# Nanobody design against a UPF0033 domain protein

An isoleucine on one of the target's helices stands out at this site, with four side chains of the starting nanobody gathered around it. The target is a UPF0033 domain-containing protein from unclassified Desulfobacteraceae, possibly a single domain of it. All structures and binding effects described here are computed, and none is measured.

Target sequence: MKRLEDAEKKSDRVLDLRGWSCPWCILKAKSLLLRMSKGQILEVLSTDPEAQINFPLILKKSKDRVIKVEQHKEYFHLFLLRG

Starting nanobody: QVQLQESGGGLVQAGGSLRLSCAASGSISDFVLIDWDRQAPGKQRELVATISSLSYTRYADSVKGRFTISRDNAKNTVYLQMNSLKPEDTAVYYCNAISSSPRSPGASYWGQGTQVTVSS

Numbering runs sequentially along each chain, without an antibody scheme. The site spans a helical face, from target Pro49 to Lys60 and including that isoleucine, Ile53, and the neighboring strands. Each variant carries replacements in the nanobody and is compared with the working design, the best one up to that point.

## Arg58→Tyr

Arg58 in CDR2 forms a salt bridge with target Glu50, hydrogen-bonds to Asn54 and rests against Ile53. The replacement is predicted to impair binding severely. No reliable pose emerges, probably because a neutral ring cannot supply the charge that pairs with Glu50.

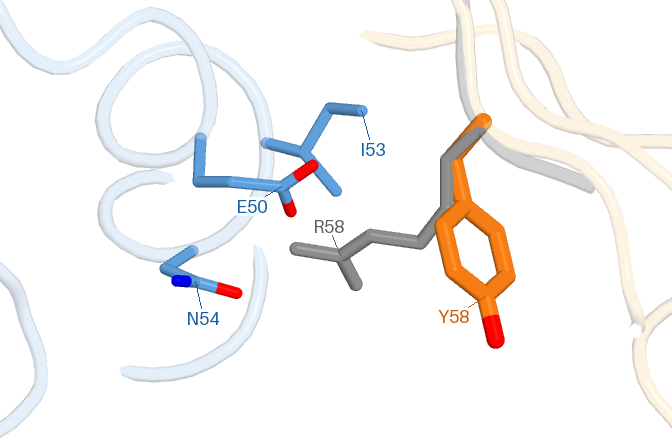
Arg58→Tyr laid onto the earlier pose near Glu50, Ile53 and Asn54, with the old side chain gray, the new one orange and target residues blue. These views use one predicted model apiece and draw its polar contacts as dashes; a bond that most other predictions lack is treated as absent in the text.

## Pro102→Arg and Ser108→Asp

Neither CDR3 residue has a steady contact with the target. The pair comes out ahead in the prediction and enters the working design. Arg102 lies against target Ile41 and Asp108 forms a salt bridge with target Lys60, while nanobody Pro105 lets go of target Arg65. The new charge pair is a plausible benefit, but the two replacements cannot be credited separately.

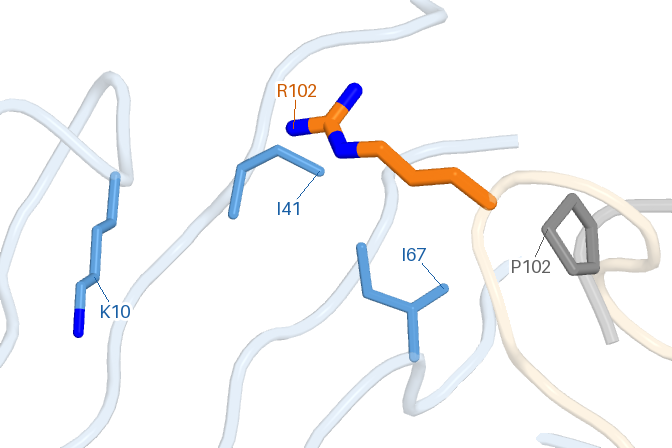
Pro102→Arg with target Lys10, Ile41 and Ile67.

## Arg58→Lys

Arg58 still engages target Glu50, Ile53 and Asn54. With lysine, the nanobody is expected to be a weaker binder. The Glu50 salt bridge survives, but the Ile53 and Asn54 contacts go, despite some added packing elsewhere. Charge alone may not reproduce everything arginine's broad tip does.

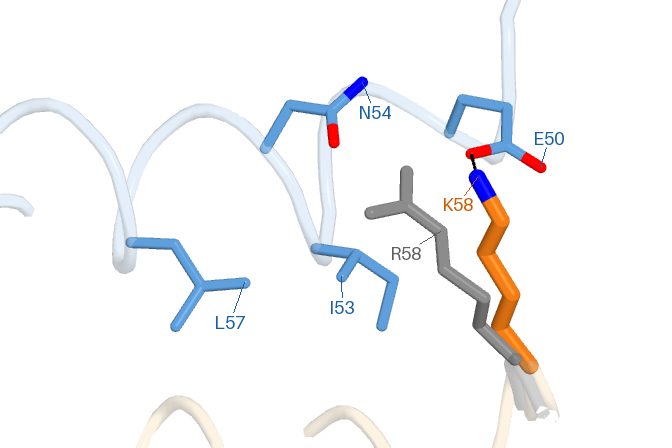
Arg58→Lys with target Glu50, Ile53, Asn54 and Leu57.

## Ser53→Tyr

Nanobody Ser53 in CDR2 only grazes target Val69. This variant comes out behind in the prediction. The ring does settle against Val69, and other packing increases, so the contacts do not explain the decline.

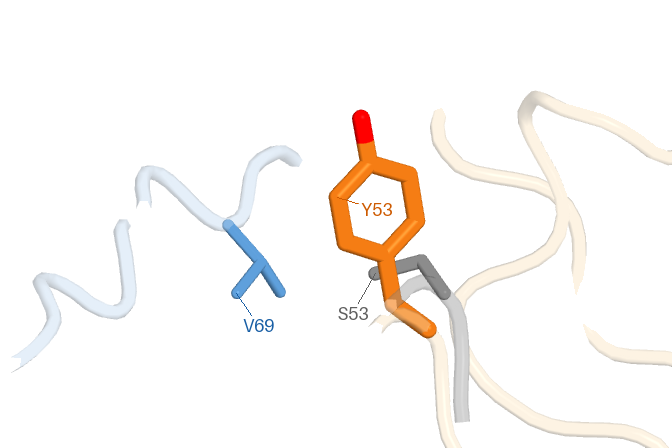
Ser53→Tyr with target Val69.

## Leu33→Phe

Leu33 in CDR1 nestles among target Ile53, Pro56 and Leu57. Phenylalanine is predicted to impair binding. It keeps only Pro56, and although the nanobody gains contacts with target Ile67 and Lys60, a flat ring seems to fit this hydrophobic patch less well than branched leucine.

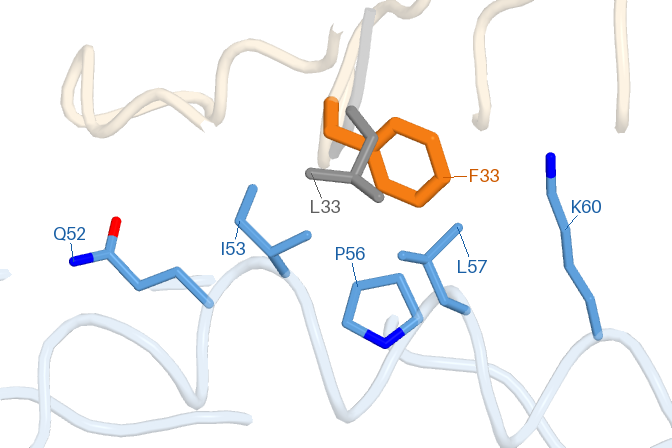
Leu33→Phe with target Gln52, Ile53, Pro56, Leu57 and Lys60.

## Ile98→Glu

In the working design, Ile98 of CDR3 just brushes target Lys60. Predicted binding is essentially unchanged, and isoleucine stays. Glu98 forms salt bridges with target Lys60 and Arg65, but nanobody Asp108 loses its own to Lys60. The two acids may simply compete for one partner.

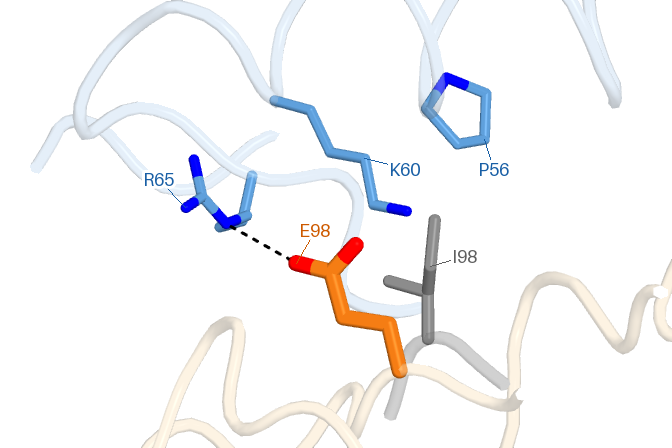
Ile98→Glu with target Pro56, Lys60 and Arg65.

## Thr50→Tyr

Thr50 in CDR2 sits against target Ile53. The variant comes out level in the prediction and is not kept. Tyrosine reaches both Ile53 and Leu57 on the target, so there appears to be room here, though filling it brings no clear benefit.

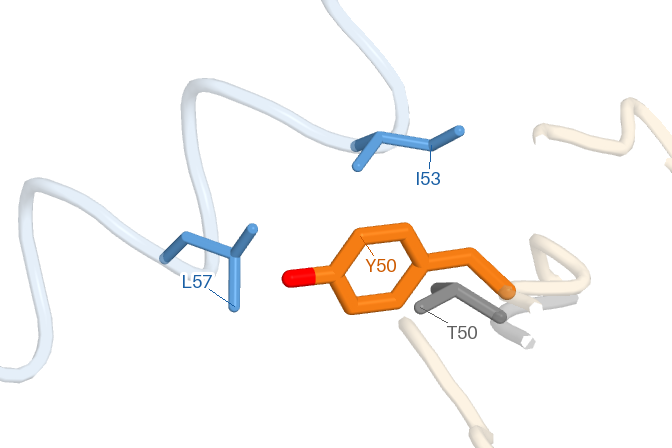
Thr50→Tyr with target Ile53 and Leu57.

## Val32→Trp and Leu54→Met

Val32 in CDR1 touches target Pro56 and Val66, while Leu54 in CDR2 meets target Gln52, Val69 and Gln71. The result is expected to be a much weaker binder, and it has no dependable pose. Tryptophan may be too bulky between helix and strand, but methionine could also be responsible.

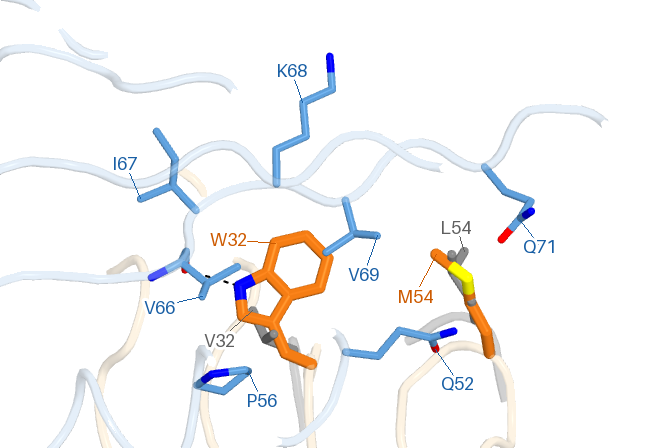
Val32→Trp and Leu54→Met with target residues including Gln52, Pro56, Val66, Val69 and Gln71.

## Tyr56→Glu

Tyr56 in CDR2 covers target Pro49, Glu50 and Ile53 and hydrogen-bonds to Glu50. Glutamate falls far behind in the prediction. The complex cannot be modelled with confidence, likely because a broad packing surface is lost and a negative charge arrives beside Glu50.

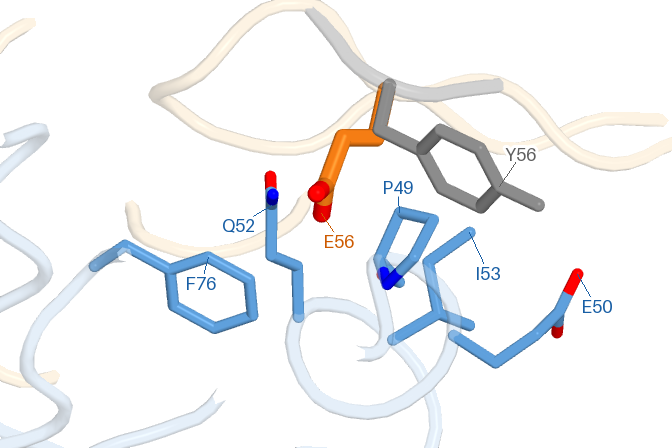
Tyr56→Glu laid onto the earlier pose, near target Pro49, Glu50 and Ile53.

## Gly106→Gln

Gly106 in CDR3 makes only glancing contact with target Arg65. Glutamine is predicted to improve binding and joins the working design. It hardly touches Arg65 either, but other nanobody residues shift: Asn96 hydrogen-bonds to target Lys60, Ile98 meets Pro56 and Ser52 packs against Gln52, while Arg102 leaves Ile41. Replacing flexible glycine may favor a better-fitting loop shape.

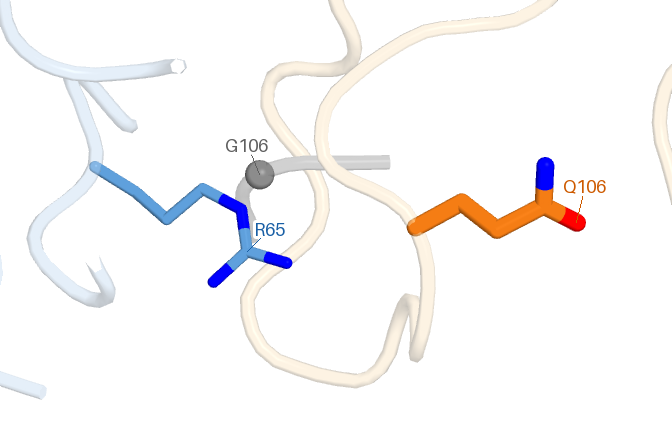
Gly106→Gln near target Arg65, with the old binder laid onto the new pose.

## Ser53→Gly and Ala107→Thr

Nanobody Ser53 skims target Val69, and Ala107 in CDR3 lies against target Lys60 and Arg65. Together the replacements are predicted to impair binding sharply. Gly53 has no steady contact, and Thr107 retains only Arg65. A looser CDR2 or a crowded CDR3 could each account for this.

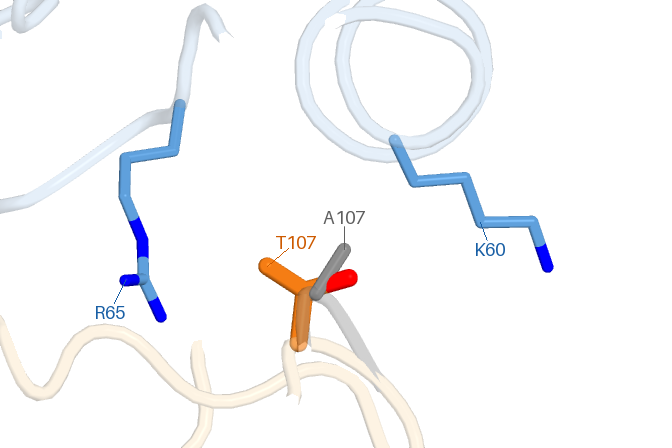
Ala107→Thr with target Lys60 and Arg65.

## Leu33→Tyr and Thr57→Ile

Leu33 occupies the patch formed by target Ile53, Pro56 and Leu57, while Thr57 in CDR2 scarcely reaches Ile53. The prediction puts this variant far behind, with no credible pose. Another ring misfitting at position 33 would agree with the phenylalanine result, although Ile57 may contribute.

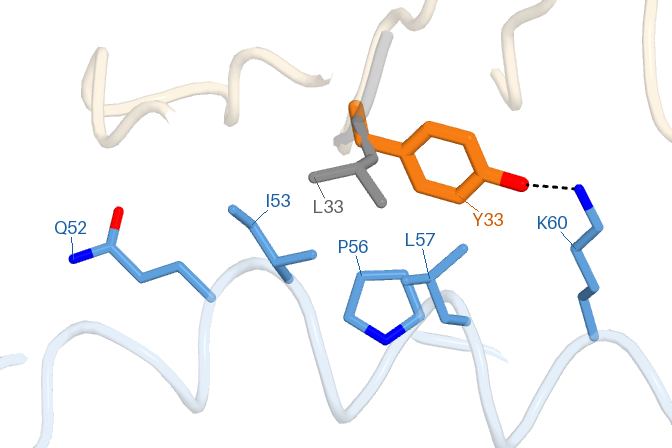
Leu33→Tyr with target Gln52, Ile53, Pro56, Leu57 and Lys60.

## Arg58→Lys in the Gln106 background

Arg58 has the same target partners as before: Glu50, Ile53 and Asn54. Here lysine leaves predicted binding about where it was, and arginine is retained. Lys58 keeps the salt bridge and this time also touches Ile53, which may explain why it is tolerated. Nanobody Ser104 loses a backbone hydrogen bond to target Arg65.

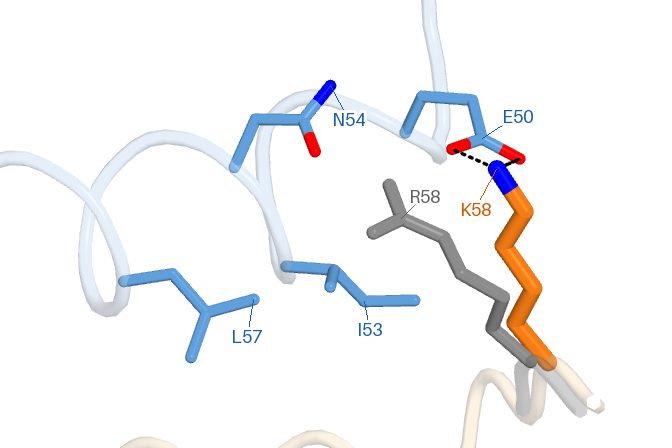
Arg58→Lys with target Glu50, Ile53, Asn54 and Leu57.

## Asp35→Thr

Asp35 in CDR1 lies just within reach of target Leu57. The threonine variant is expected to be a stronger binder and becomes the working design. Thr35 has no steady target contact, so the gain may come from removing a charge that is costly to bury beside a hydrophobic surface.

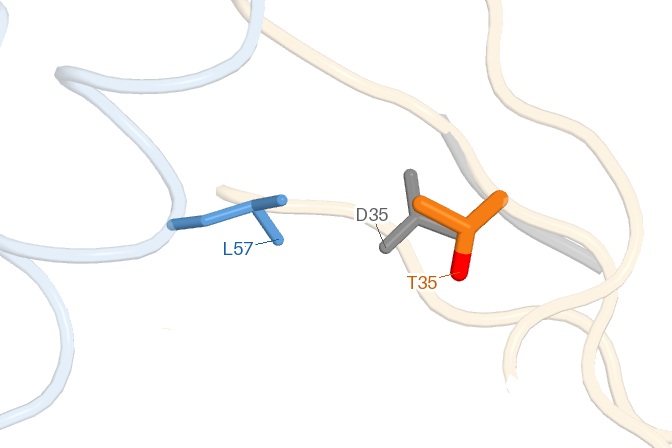
Asp35→Thr with target Leu57.

## Ser53→Tyr in the Thr35 background

Nanobody Ser53 remains at the fringe of target Val69. The prediction shows no real difference, and serine stays. Tyrosine again rests on Val69, a contact that brings no predicted advantage in either background.

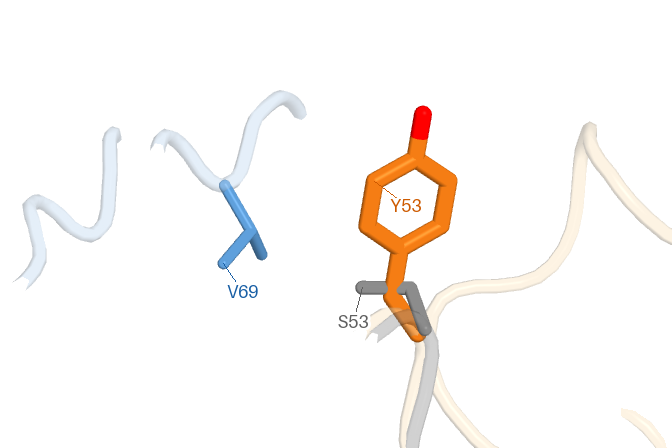
Ser53→Tyr with target Val69.

## Leu33→Phe in the Thr35 background

Leu33 still contacts target Ile53, Pro56 and Leu57. A much weaker binder is expected from this replacement. Phe33 holds Pro56 and Leu57 but again misses Ile53. Nanobody Ile98 also loses target Pro56 and Leu57, and Ala107 loses Lys60, though Arg102 regains Ile41. The ring may be pushing CDR3 off the helix.

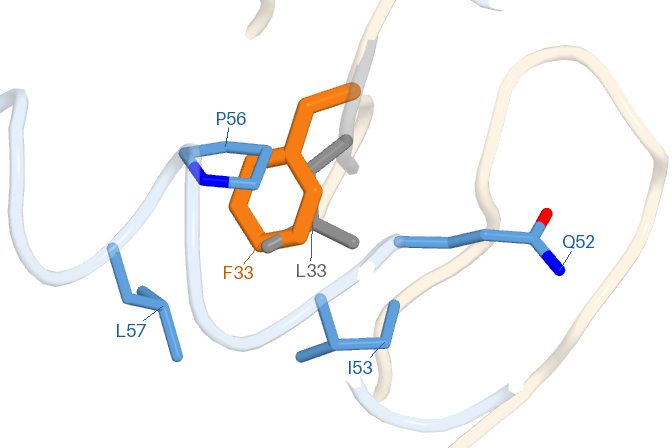
Leu33→Phe with target Gln52, Ile53, Pro56 and Leu57.

## Arg102→Pro and Gln106→Gly

Arg102 now lies against target Ile67 and Leu81, and Gln106 is marginally in contact with target Arg65. Restoring both starting residues is predicted to impair binding. Pro102 has no steady contact, and Gly106 stays peripheral. Nanobody Asn96 and Ala107 lose target Lys60 and Ile98 loses Leu57, suggesting that CDR3 sits less snugly.

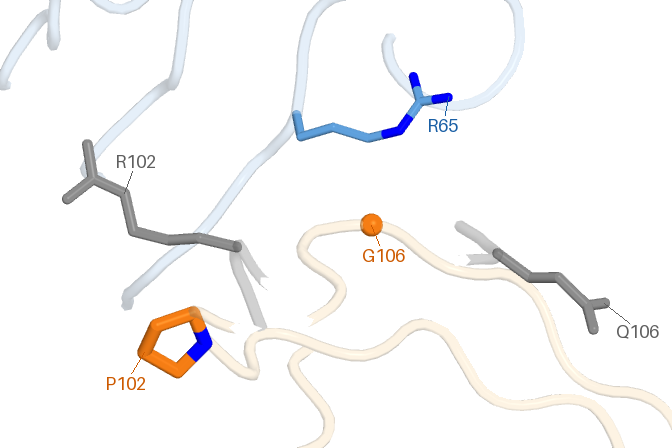
Arg102→Pro and Gln106→Gly near target Arg65, with the old binder laid onto the new pose.

## Gln106→Gly

Gln106, with its faint contact to target Arg65, is replaced alone. This variant comes out behind in the prediction. The same Asn96, Ile98 and Ala107 contacts disappear, so glycine is enough to cause those losses. That supports an indirect role for glutamine in shaping CDR3.

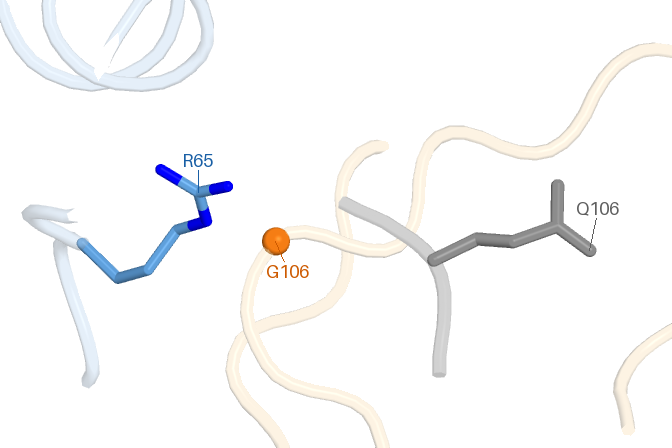
Gln106→Gly near target Arg65, with the old binder laid onto the new pose.

## Val32→Ile

Val32 rests on target Pro56 and Val66. Isoleucine is predicted to bind about equally well and is not adopted. It keeps both contacts and adds target Lys68 and Val69, so one extra carbon seems to fit without helping.

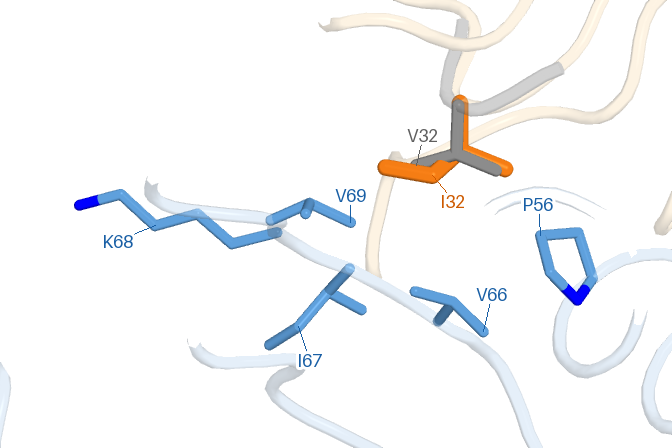
Val32→Ile with target Pro56, Val66, Ile67, Lys68 and Val69.

## The final design

The best design overall carries Asp35→Thr, Pro102→Arg, Gly106→Gln and Ser108→Asp. It is predicted to be a much stronger binder than the starting nanobody, and its interface is modelled with confidence.

Final nanobody: QVQLQESGGGLVQAGGSLRLSCAASGSISDFVLITWDRQAPGKQRELVATISSLSYTRYADSVKGRFTISRDNAKNTVYLQMNSLKPEDTAVYYCNAISSSRRSPQADYWGQGTQVTVSS

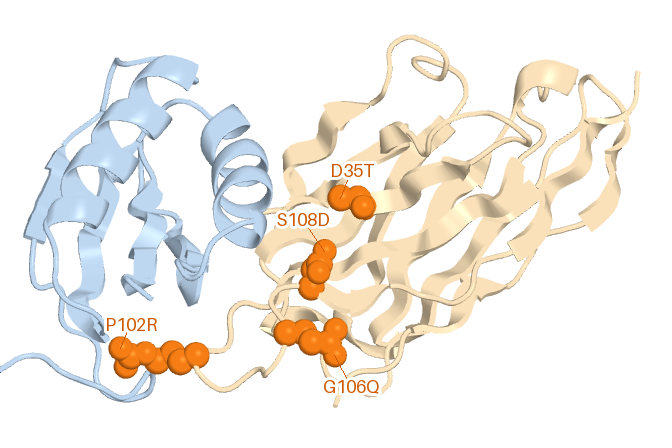
The final complex, with the target pale blue, the nanobody pale orange and the side chains that differ from the start as orange spheres.

## What this target wants from a binder

On the helical patch of target Ile53, Pro56 and Leu57, the predictions favor aliphatic side chains: leucine at nanobody position 33, flanked by valine or isoleucine at 32. Around target Glu50, they favor Tyr56 for packing and hydrogen bonding, and a positive charge at 58, where arginine is more dependable than lysine. Nanobody Ser52 and Leu54 complete this side at target Gln52, Val69 and Gln71.

In CDR3, the favored arrangement surrounds target Lys60 with Asn96, Ile98, Ala107 and acidic Asp108, and lays Arg102 across target Ile67 and Leu81, though Arg102 and Asp108 are never assessed singly. Glutamine at 106 and neutral threonine at 35 are favored despite making almost no contact.

The predictions argue against aromatic rings at 33, an acid at 56, loss of the charge at 58 and glycine at 106. Tryptophan at 32, glycine at 53 and threonine at 107 are suspect, but appear only in paired replacements. Larger side chains at 50 or 53 and a second acid near target Lys60 add contacts without improving predicted binding.